Target, an NlpC/P60 domain-containing protein: MPWHIVNPNTENWGYCKPEGFKLPYVGREFSHGVVDCYSLCRDWYRRELGLELRNYPRRDKWWEHGENLYLENFEKEGFRQIPIAELQRGDALLMQLVSPVPNHAAIYLGDQQVLHHVQGRLSSRDVYGGYYLKNTACALRHESR

Starting minibinder: SIERYILLQKVVHKGVIYLAEAYLDFDPETLTARVRKVEPEAPPGAPPVTVESATAEVDPEGTTMIVRFRYRFGDDLVTIPWLLQR

Predicted structure:
Amino acid sequence: MPWHIVNPNTENWGYCKPEGFKLPYVGREFSHGVVDCYSLCRDWYRRELGLELRNYPRRDKWWEHGENLYLENFEKEGFRQIPIAELQRGDALLMQLVSPVPNHAAIYLGDQQVLHHVQGRLSSRDVYGGYYLKNTACALRHESR
Amino acid sequence: SIERYILLQKVVHKGVIYLAEAYLDFDPETLTARVRKVEPEAPPGAPPVTVESATAEVDPEGTTMIVRFRYRFGDDLVTIPWLLQR
């Protein structure tokens, strides 16, 4: 019987898991800054490609406070922009979902699918097209590829 | 056998969100626990964070645990408690 945090009624949030337990990619409950679109991407790159991305501490809805974390940091993490027509499995997609700057990141899985974690939803695989394609700001590829 | 856990934390101090990963060991035979390591992270440009101490106390029945982290955010020393259940 694993230990679980009884989260307080404060702004603080915690999550306890067995060492070595890996959260599934799909079905995650969203928590800003801890289990969110970026944490899912960090996990994917670590597990699938062995790439360690920095864990950036981030405010809830940082894009509403004049911050531009994705665009300011992707080159430091070794990513470059690529044309969307050249998407391959493992590329990242930065999107603007009701935001003046990119506030959402997804992993392109190939076959017109993305893996991502939208605020207020469980993490999921979705079809890459329509709304998500329309709101894509750029596509990124890691330099190790 | 010793059970090993990771405790992921989002801690807000003066409007700044800090993250931390703590490594927690629990011995179900002795009903004791300890914090083996804490790796806090401050956002760029924020006051730094360090760990002054971290303790874990398990109740006599082995069903609840209180883990306390004493963080220093810049010059401010703050104790952050976490209640755990199994």
């Amino acid at each position: 019987m694993p230990w679980h945090i009884v989260n307080p009624n404060t702004e603080n949030w915690g999550y306890c898991k067995p060492e070595g337990f890996k959260l599934p990619y799909v079905g995650r409950e969203f928590s800003h800054g801890v289990v969110d679109c970026y944490s899912l991407c960090r996990d994917w790159y670590r597990r699938e490609l062995g790439l360690e991305l920095r864990n950036y501490p981030r405010r809830d809805k940082w894009w509403e406070h004049g911050e531009n974390l994705y665009l300011e940091n992707f080159e430091k993490e070794g990513f470059r922009q690529i044309p969307i027509a050249e998407l391959q499995r493992g590329d990242a997609l930065l999107m603007q979902l009701v935001s003046p700057v990119p506030n959402h990141a997804a992993i392109y899985l190939g076959d017109q699918q993305v893996l991502h974690h939208v605020q207020g939803r469980l993490s999921s695989r979705d079809v890459y097209g329509g709304y998500y394609l329309k709101n894509t700001a750029c596509a990124l590829r890691h330099e190790s590829r | 056998s010793i059970e090993r856990y990771i405790l992921l934390q989002k801690v807000v101090h003066k409007g700044v969100i800090y993250l931390a990963e703590a490594y927690l060991d629990f011995d179900p035979e002795t009903l004791t626990a300890r914090v083996r390591k804490v790796e806090p992270e401050a956002p760029p440009g924020a006051p730094p964070v360090t760990v002054e101490s971290a303790t874990a106390e398990v109740d006599p029945e082995g069903t609840t645990m209180i883990v306390r982290f004493r963080y220093r955010f810049g010059d401010d020393l703050v104790t952050i408690p976490w209640l755990l259940q199994r």

Every structure and binding outcome here comes from prediction, and nothing has been measured.

## Variant 1: Y5->F + I6->V + I17->Y

On the binder's first strand, Y5 touches target W3, C16, K17 and P18, and I6 touches K17 and E19. Second-strand I17 meets target R58 and R59. The changed binder is predicted to grip about as tightly, so the starting design remains the running best. F5 loses K17 and P18, V6 keeps its partners, and Y17 adds P57. Losses and gains may cancel.

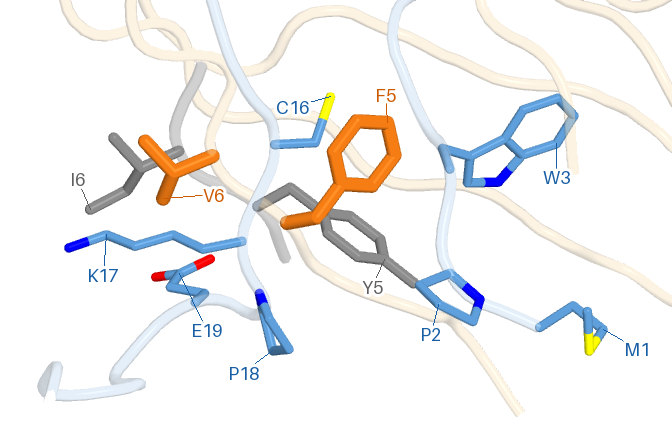
Y5->F and I6->V near target W3 and C16 to E19, with old side chains gray, new ones orange and target residues blue. Only one of the repeated predictions is pictured each time, with dashes for its possible hydrogen bonds; only those that persist from model to model count as bonds in the text.

## Variant 2: L7->Y

Binder L7, on the first strand, rests against target I5 and C16. Once tyrosine is adopted, the binder is predicted to bind more loosely, and the change is dropped. The modelled placement is too uncertain for contacts to explain why.

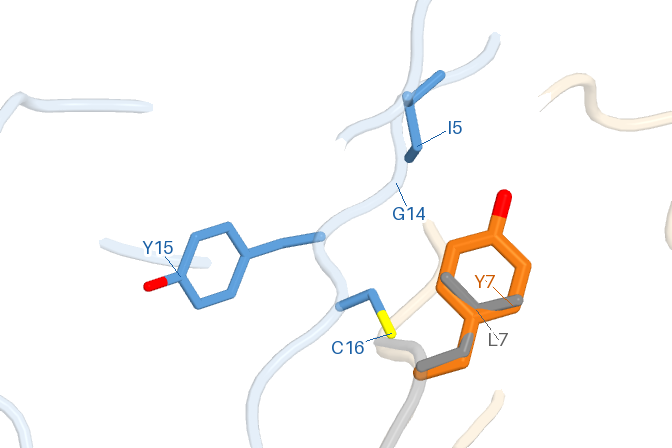
L7->Y beside target I5, G14, Y15 and C16.

## Variant 3: W82->F

Let's talk about W82, on the binder's sixth strand, which covers target I5, N12, W13 and G14. Phenylalanine here greatly helps predicted binding and gives a new running best. F82 keeps all but N12, while binder L7 gains target G14 and Y15. The smaller ring may let the first strand settle closer to the target.

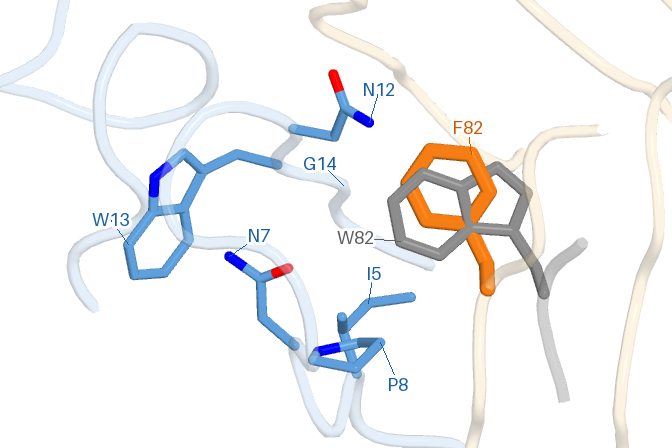
W82->F beside target I5, N12, W13 and G14.

## Variant 4: E3->A + L8->Y

Binder E3 grazes target W3, while L8 pairs its backbone with target Y15 and touches V34. Predicted binding verdict: much worsened. A3 has no lasting contact, and Y8 keeps the pairing but swaps V34 for Y15. Leucine may suit the nonpolar V34 better, though neither change is tested alone.

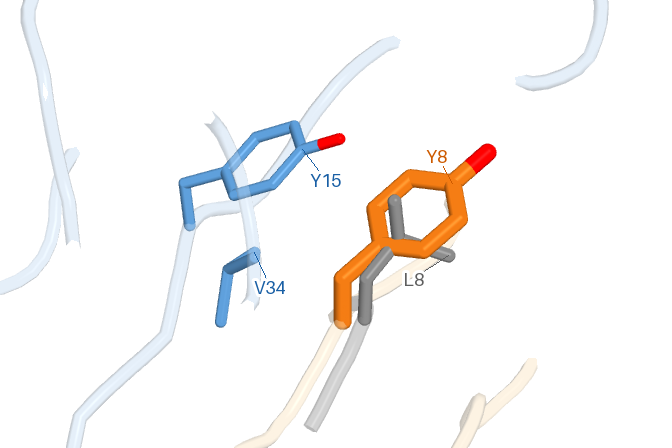
L8->Y beside target Y15 and V34.

## Variant 5: K10->E + L83->A

Binder K10 pairs with target W13, hydrogen-bonds to the R58 backbone and forms a salt bridge with D60. Binder L83 pairs with and touches target V6. This form is predicted to grip far less tightly. It has no reliable modelled position, but glutamate would plausibly repel D60, and alanine offers V6 less surface.

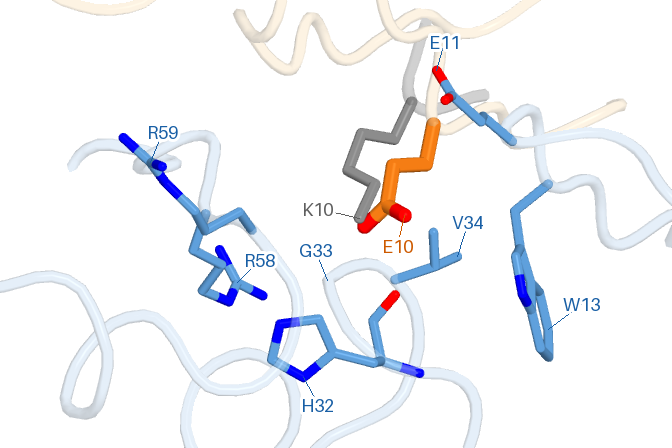
K10->E near target W13, V34, R58 and R59.

## Variant 6: V12->T + F82->Y + L83->R

Binder V12 touches target E11 and hydrogen-bonds to N12, F82 covers target I5, W13 and G14, and L83 meets target V6. Once these changes are adopted, predicted binding is far looser. T12 bonds to E11 instead, Y82 adds a bond to the W13 backbone, and R83 also reaches N7. Binder K10 loses its R58 bond. The new polar contacts may not repay the cost of displacing water.

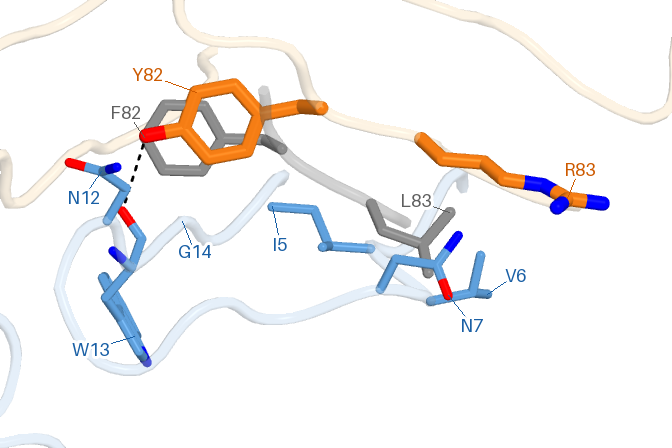
F82->Y and L83->R near target I5, V6, N7 and W13.

## Variant 7: V12->R

Let's talk about binder V12 alone, beside target E11 and N12. Arginine here badly hurts predicted binding. R12 keeps both contacts but makes no salt bridge with E11. Binder K10 loses its R58 bond and I17 leaves target P57 and R58, so the cost may lie in a loosened hold on that loop.

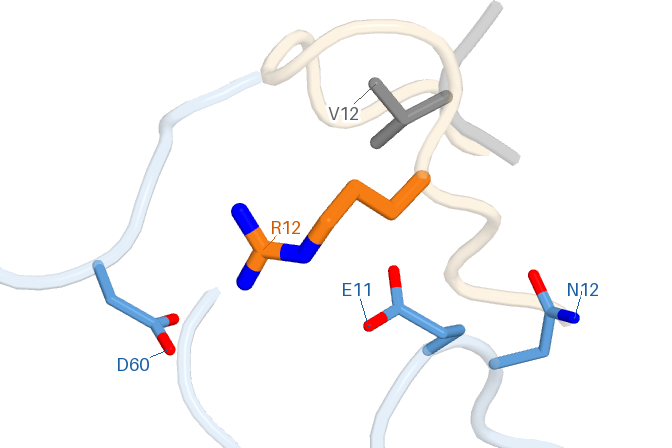
V12->R near target E11, N12 and D60.

## Variant 8: I6->W + P43->M

Binder I6 pairs with target K17 and touches E19, while P43, in a loop, brushes target P57. Predicted binding verdict: much worsened. W6 leans toward Y15 and M43 rests on P57, but binder L7 loses target G14, Y15 and C16. The bulky tryptophan may unseat its neighbor.

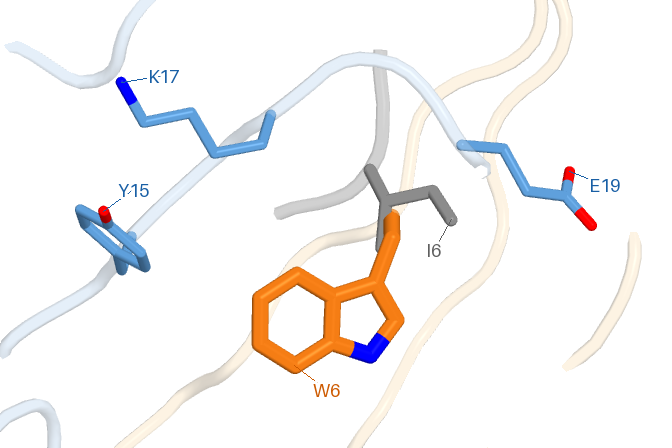
I6->W near target Y15, K17 and E19.

## Variant 9: L7->F + P43->I + R86->M

Binder L7 touches target I5 and G14 to C16, and P43 brushes target P57. The terminal R86 touches target M1 and W3 and bonds to the M1 backbone. This form is predicted to grip less tightly. I43 meets P57, F7 loses I5, and binder F82 loses G14. Methionine cannot replace arginine's hydrogen bond, which may contribute.

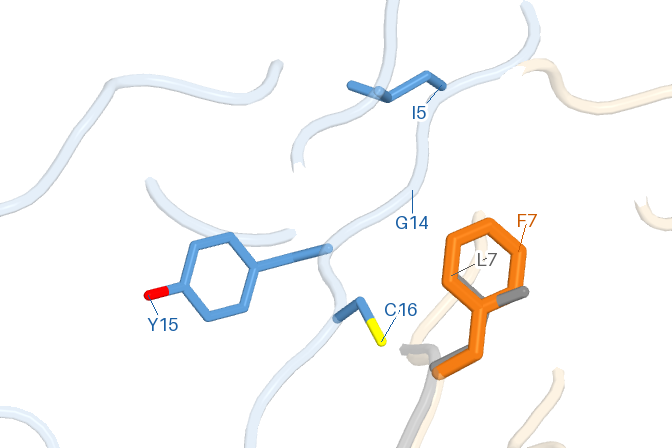
L7->F beside target I5, G14, Y15 and C16.

## Variant 10: Y5->F

Binder Y5 spans target W3, C16, K17 and P18. Once phenylalanine is adopted on its own, predicted binding is far looser. F5 again loses K17 and P18, suggesting that the hydroxyl extends the ring's reach. In variant 1, the accompanying changes or the different background may have masked this cost.

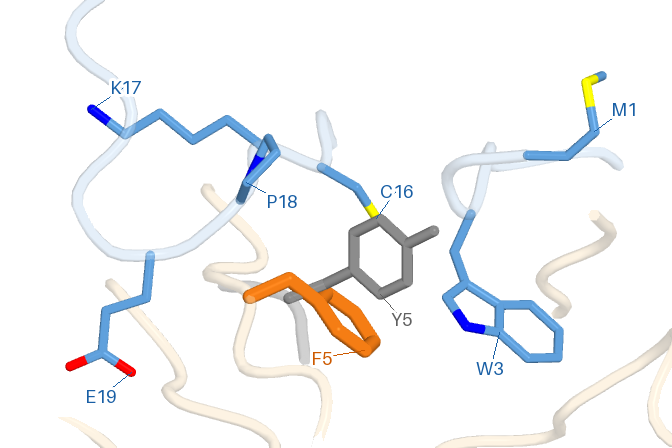
Y5->F near target W3, C16, K17 and P18.

## Variant 11: I6->T + L7->Y

Let's talk about binder I6, which pairs with target K17 and touches E19, and L7, against target I5 and G14 to C16. Changing both helps predicted binding and gives the new running best. T6 keeps only the backbone pairing, Y7 covers G14 to C16, and binder V11 and L84 gain target N12 and H4, respectively. Since L7->Y fared worse in variant 2, the ring may need the smaller F82 or T6 nearby, or T6 may supply the gain itself.

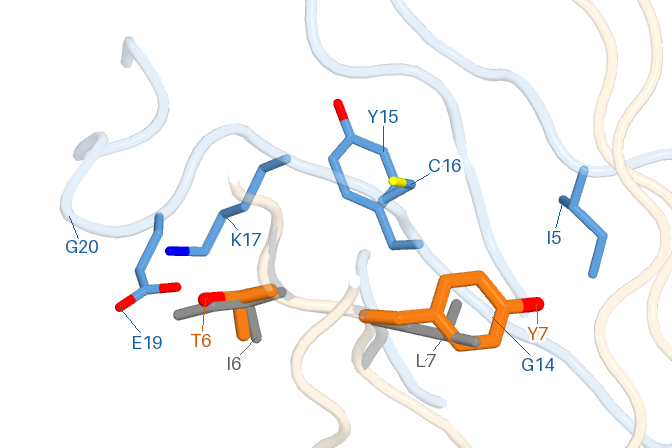
I6->T and L7->Y near target I5, G14 to K17, and E19.

## Variant 12: K10->N + R86->L

Binder K10 bonds to the backbones of target W13, H32 and R58 and bridges to D60, while R86 holds target M1 and W3. Predicted binding verdict: much worsened. N10 bonds to E11 and W13 but loses the other three partners, and L86 has no stable contact. Both sites probably benefit from a long, basic side chain.

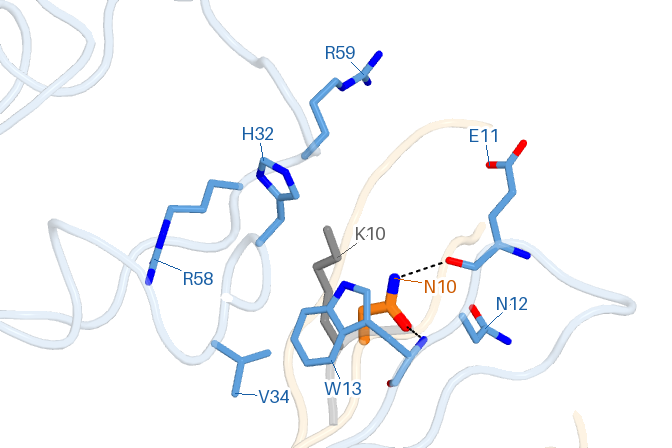
K10->N near target E11, W13, H32 and R58.

## Variant 13: I17->T + F26->Y + L83->K

On the binder's second strand, I17 touches target P57 to R59 and F26 touches target W3. Binder L83 meets target V6. This form is predicted to grip more tightly and becomes the running best. T17 keeps only P57, while Y26 and K83 retain their partners. Contacts don't explain the gain, though more polar side chains may suit partly exposed sites.

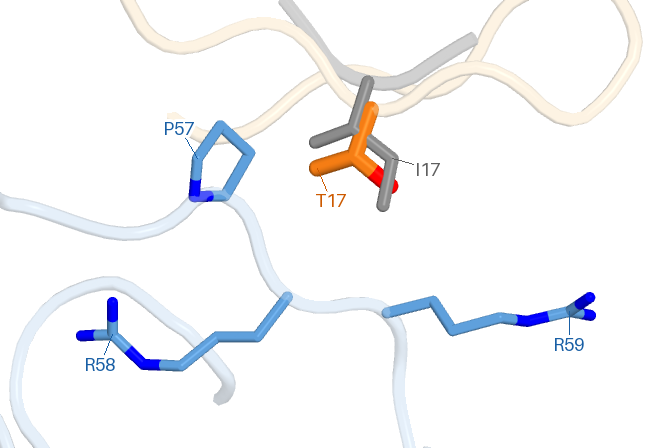
I17->T beside target P57, R58 and R59.

## Variant 14: Y5->K + K83->I

Binder Y5 spans target W3 and C16 to P18, and K83 pairs with target V6. Once both changes are adopted, predicted binding is far looser. The complex cannot be modelled with confidence. Losing the ring at position 5 is a likely cause, given that site's sensitivity in variant 10.

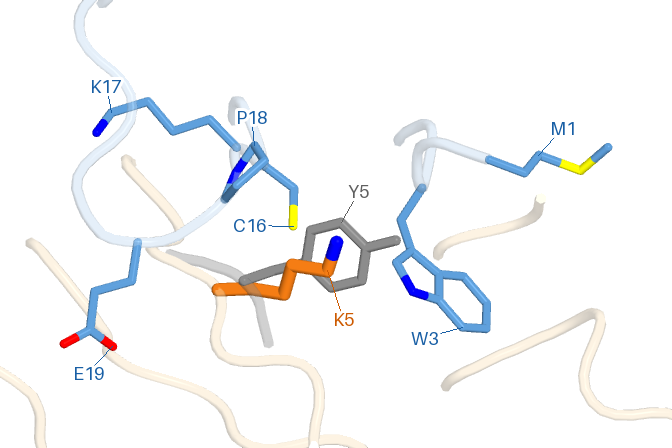
Y5->K near target W3, C16, K17 and P18.

## Variant 15: T6->D + L84->F

Let's talk about binder T6, paired with target K17, and L84, against target W3, H4 and I5. Changing both hurts predicted binding. F84 adds C16, and D6 forms a salt bridge with K17 but lies close to the like-charged E19. Binder R36 loses its bridge to E19, so the new acid may cost more than it brings.

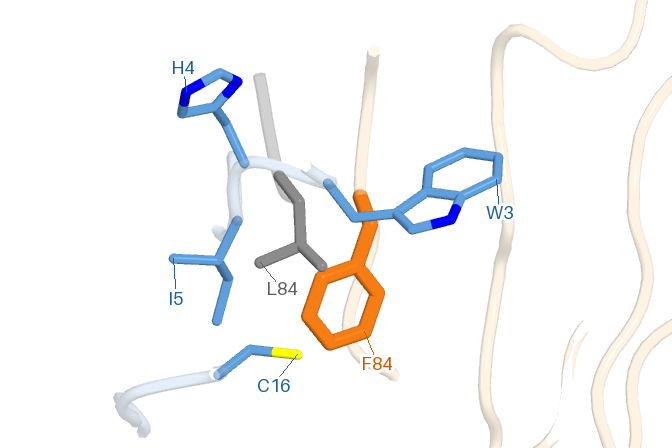
L84->F beside target W3, H4, I5 and C16.

## Variant 16: G62->L + I80->H

Binder G62, in a loop, skims target W3, and sixth-strand I80 touches target N12. Predicted binding verdict: much worsened. L62 makes no consistent contact, H80 only grazes N12, and binder V11 loses N12 too. Weaker cover there, or a loop strained by losing glycine, could be responsible.

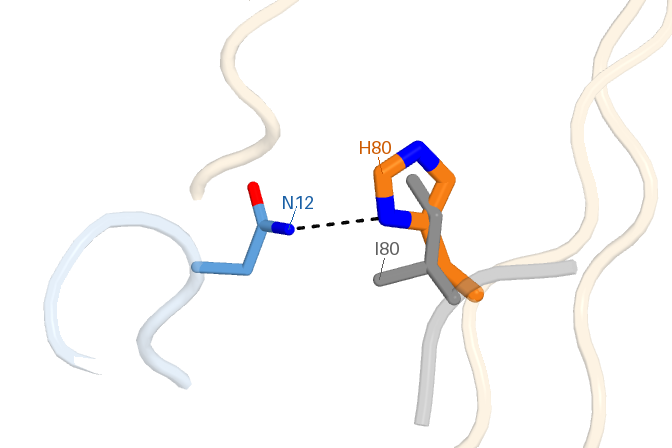
I80->H beside target N12.

## Variant 17: V11->P

Binder V11, on the first strand, touches target N12. The proline form is predicted to grip far less tightly. P11 hardly reaches N12, and binder K10 loses its bond to target R58. Proline restricts the backbone and lacks an amide hydrogen, so it probably distorts the strand.

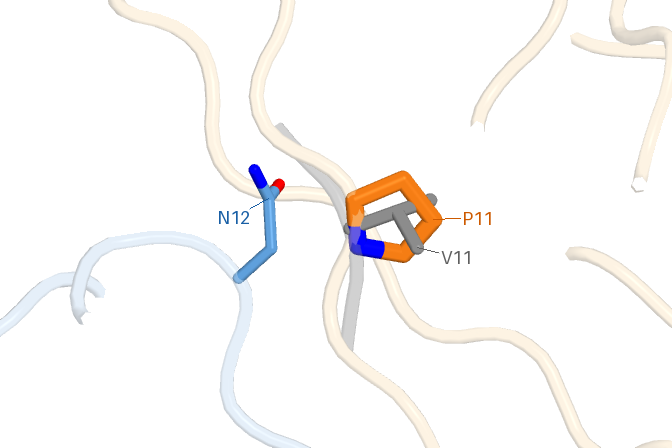
V11->P beside target N12.

## The resulting design

The overall best is variant 13, predicted to bind far better than the start. It carries I6->T + L7->Y + I17->T + F26->Y + W82->F + L83->K.

Final sequence: SIERYTYLQKVVHKGVTYLAEAYLDYDPETLTARVRKVEPEAPPGAPPVTVESATAEVDPEGTTMIVRFRYRFGDDLVTIPFKLQR

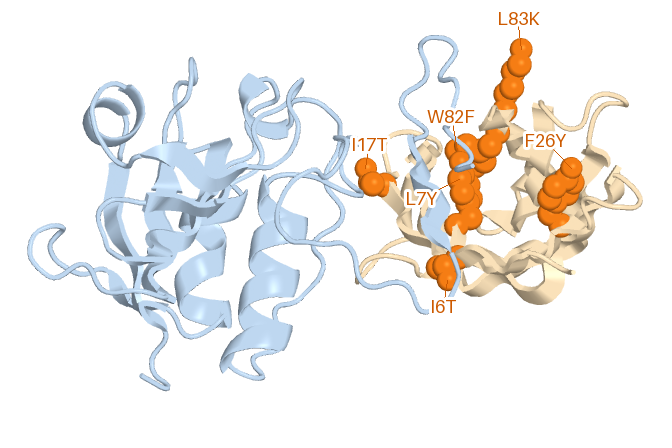
The whole final complex, with the target pale blue, the binder pale orange and side chains that differ from the start as orange spheres.

## What this target wants

The predictions favor backbone pairing along two stretches. Binder positions 4, 6, 8 and 10 pair with target E19, K17, Y15 and W13, and positions 83 and 85 pair with target V6 and H4.

Among binder side chains, they favor tyrosine at 5, spanning target W3 to P18, and phenylalanine over tryptophan at 82, against target I5 and W13. Tyrosine at 7 fits alongside T6 and F82. Lysine at 10 reaches target D60 and the R58 backbone, a hold that loosens in many weaker variants, and arginine at 86 anchors target M1. Aliphatic residues are preferred at 8, 11, 12, 80 and 84, while T17, Y26 and K83 are supported only as a set.

The predictions argue against proline at 11, arginine at 12 and losing the hydroxyl at 5. Less certainly, since they come with other changes, they also disfavor a bulky or acidic residue at 6 and removing the positive charge at 10 or 86.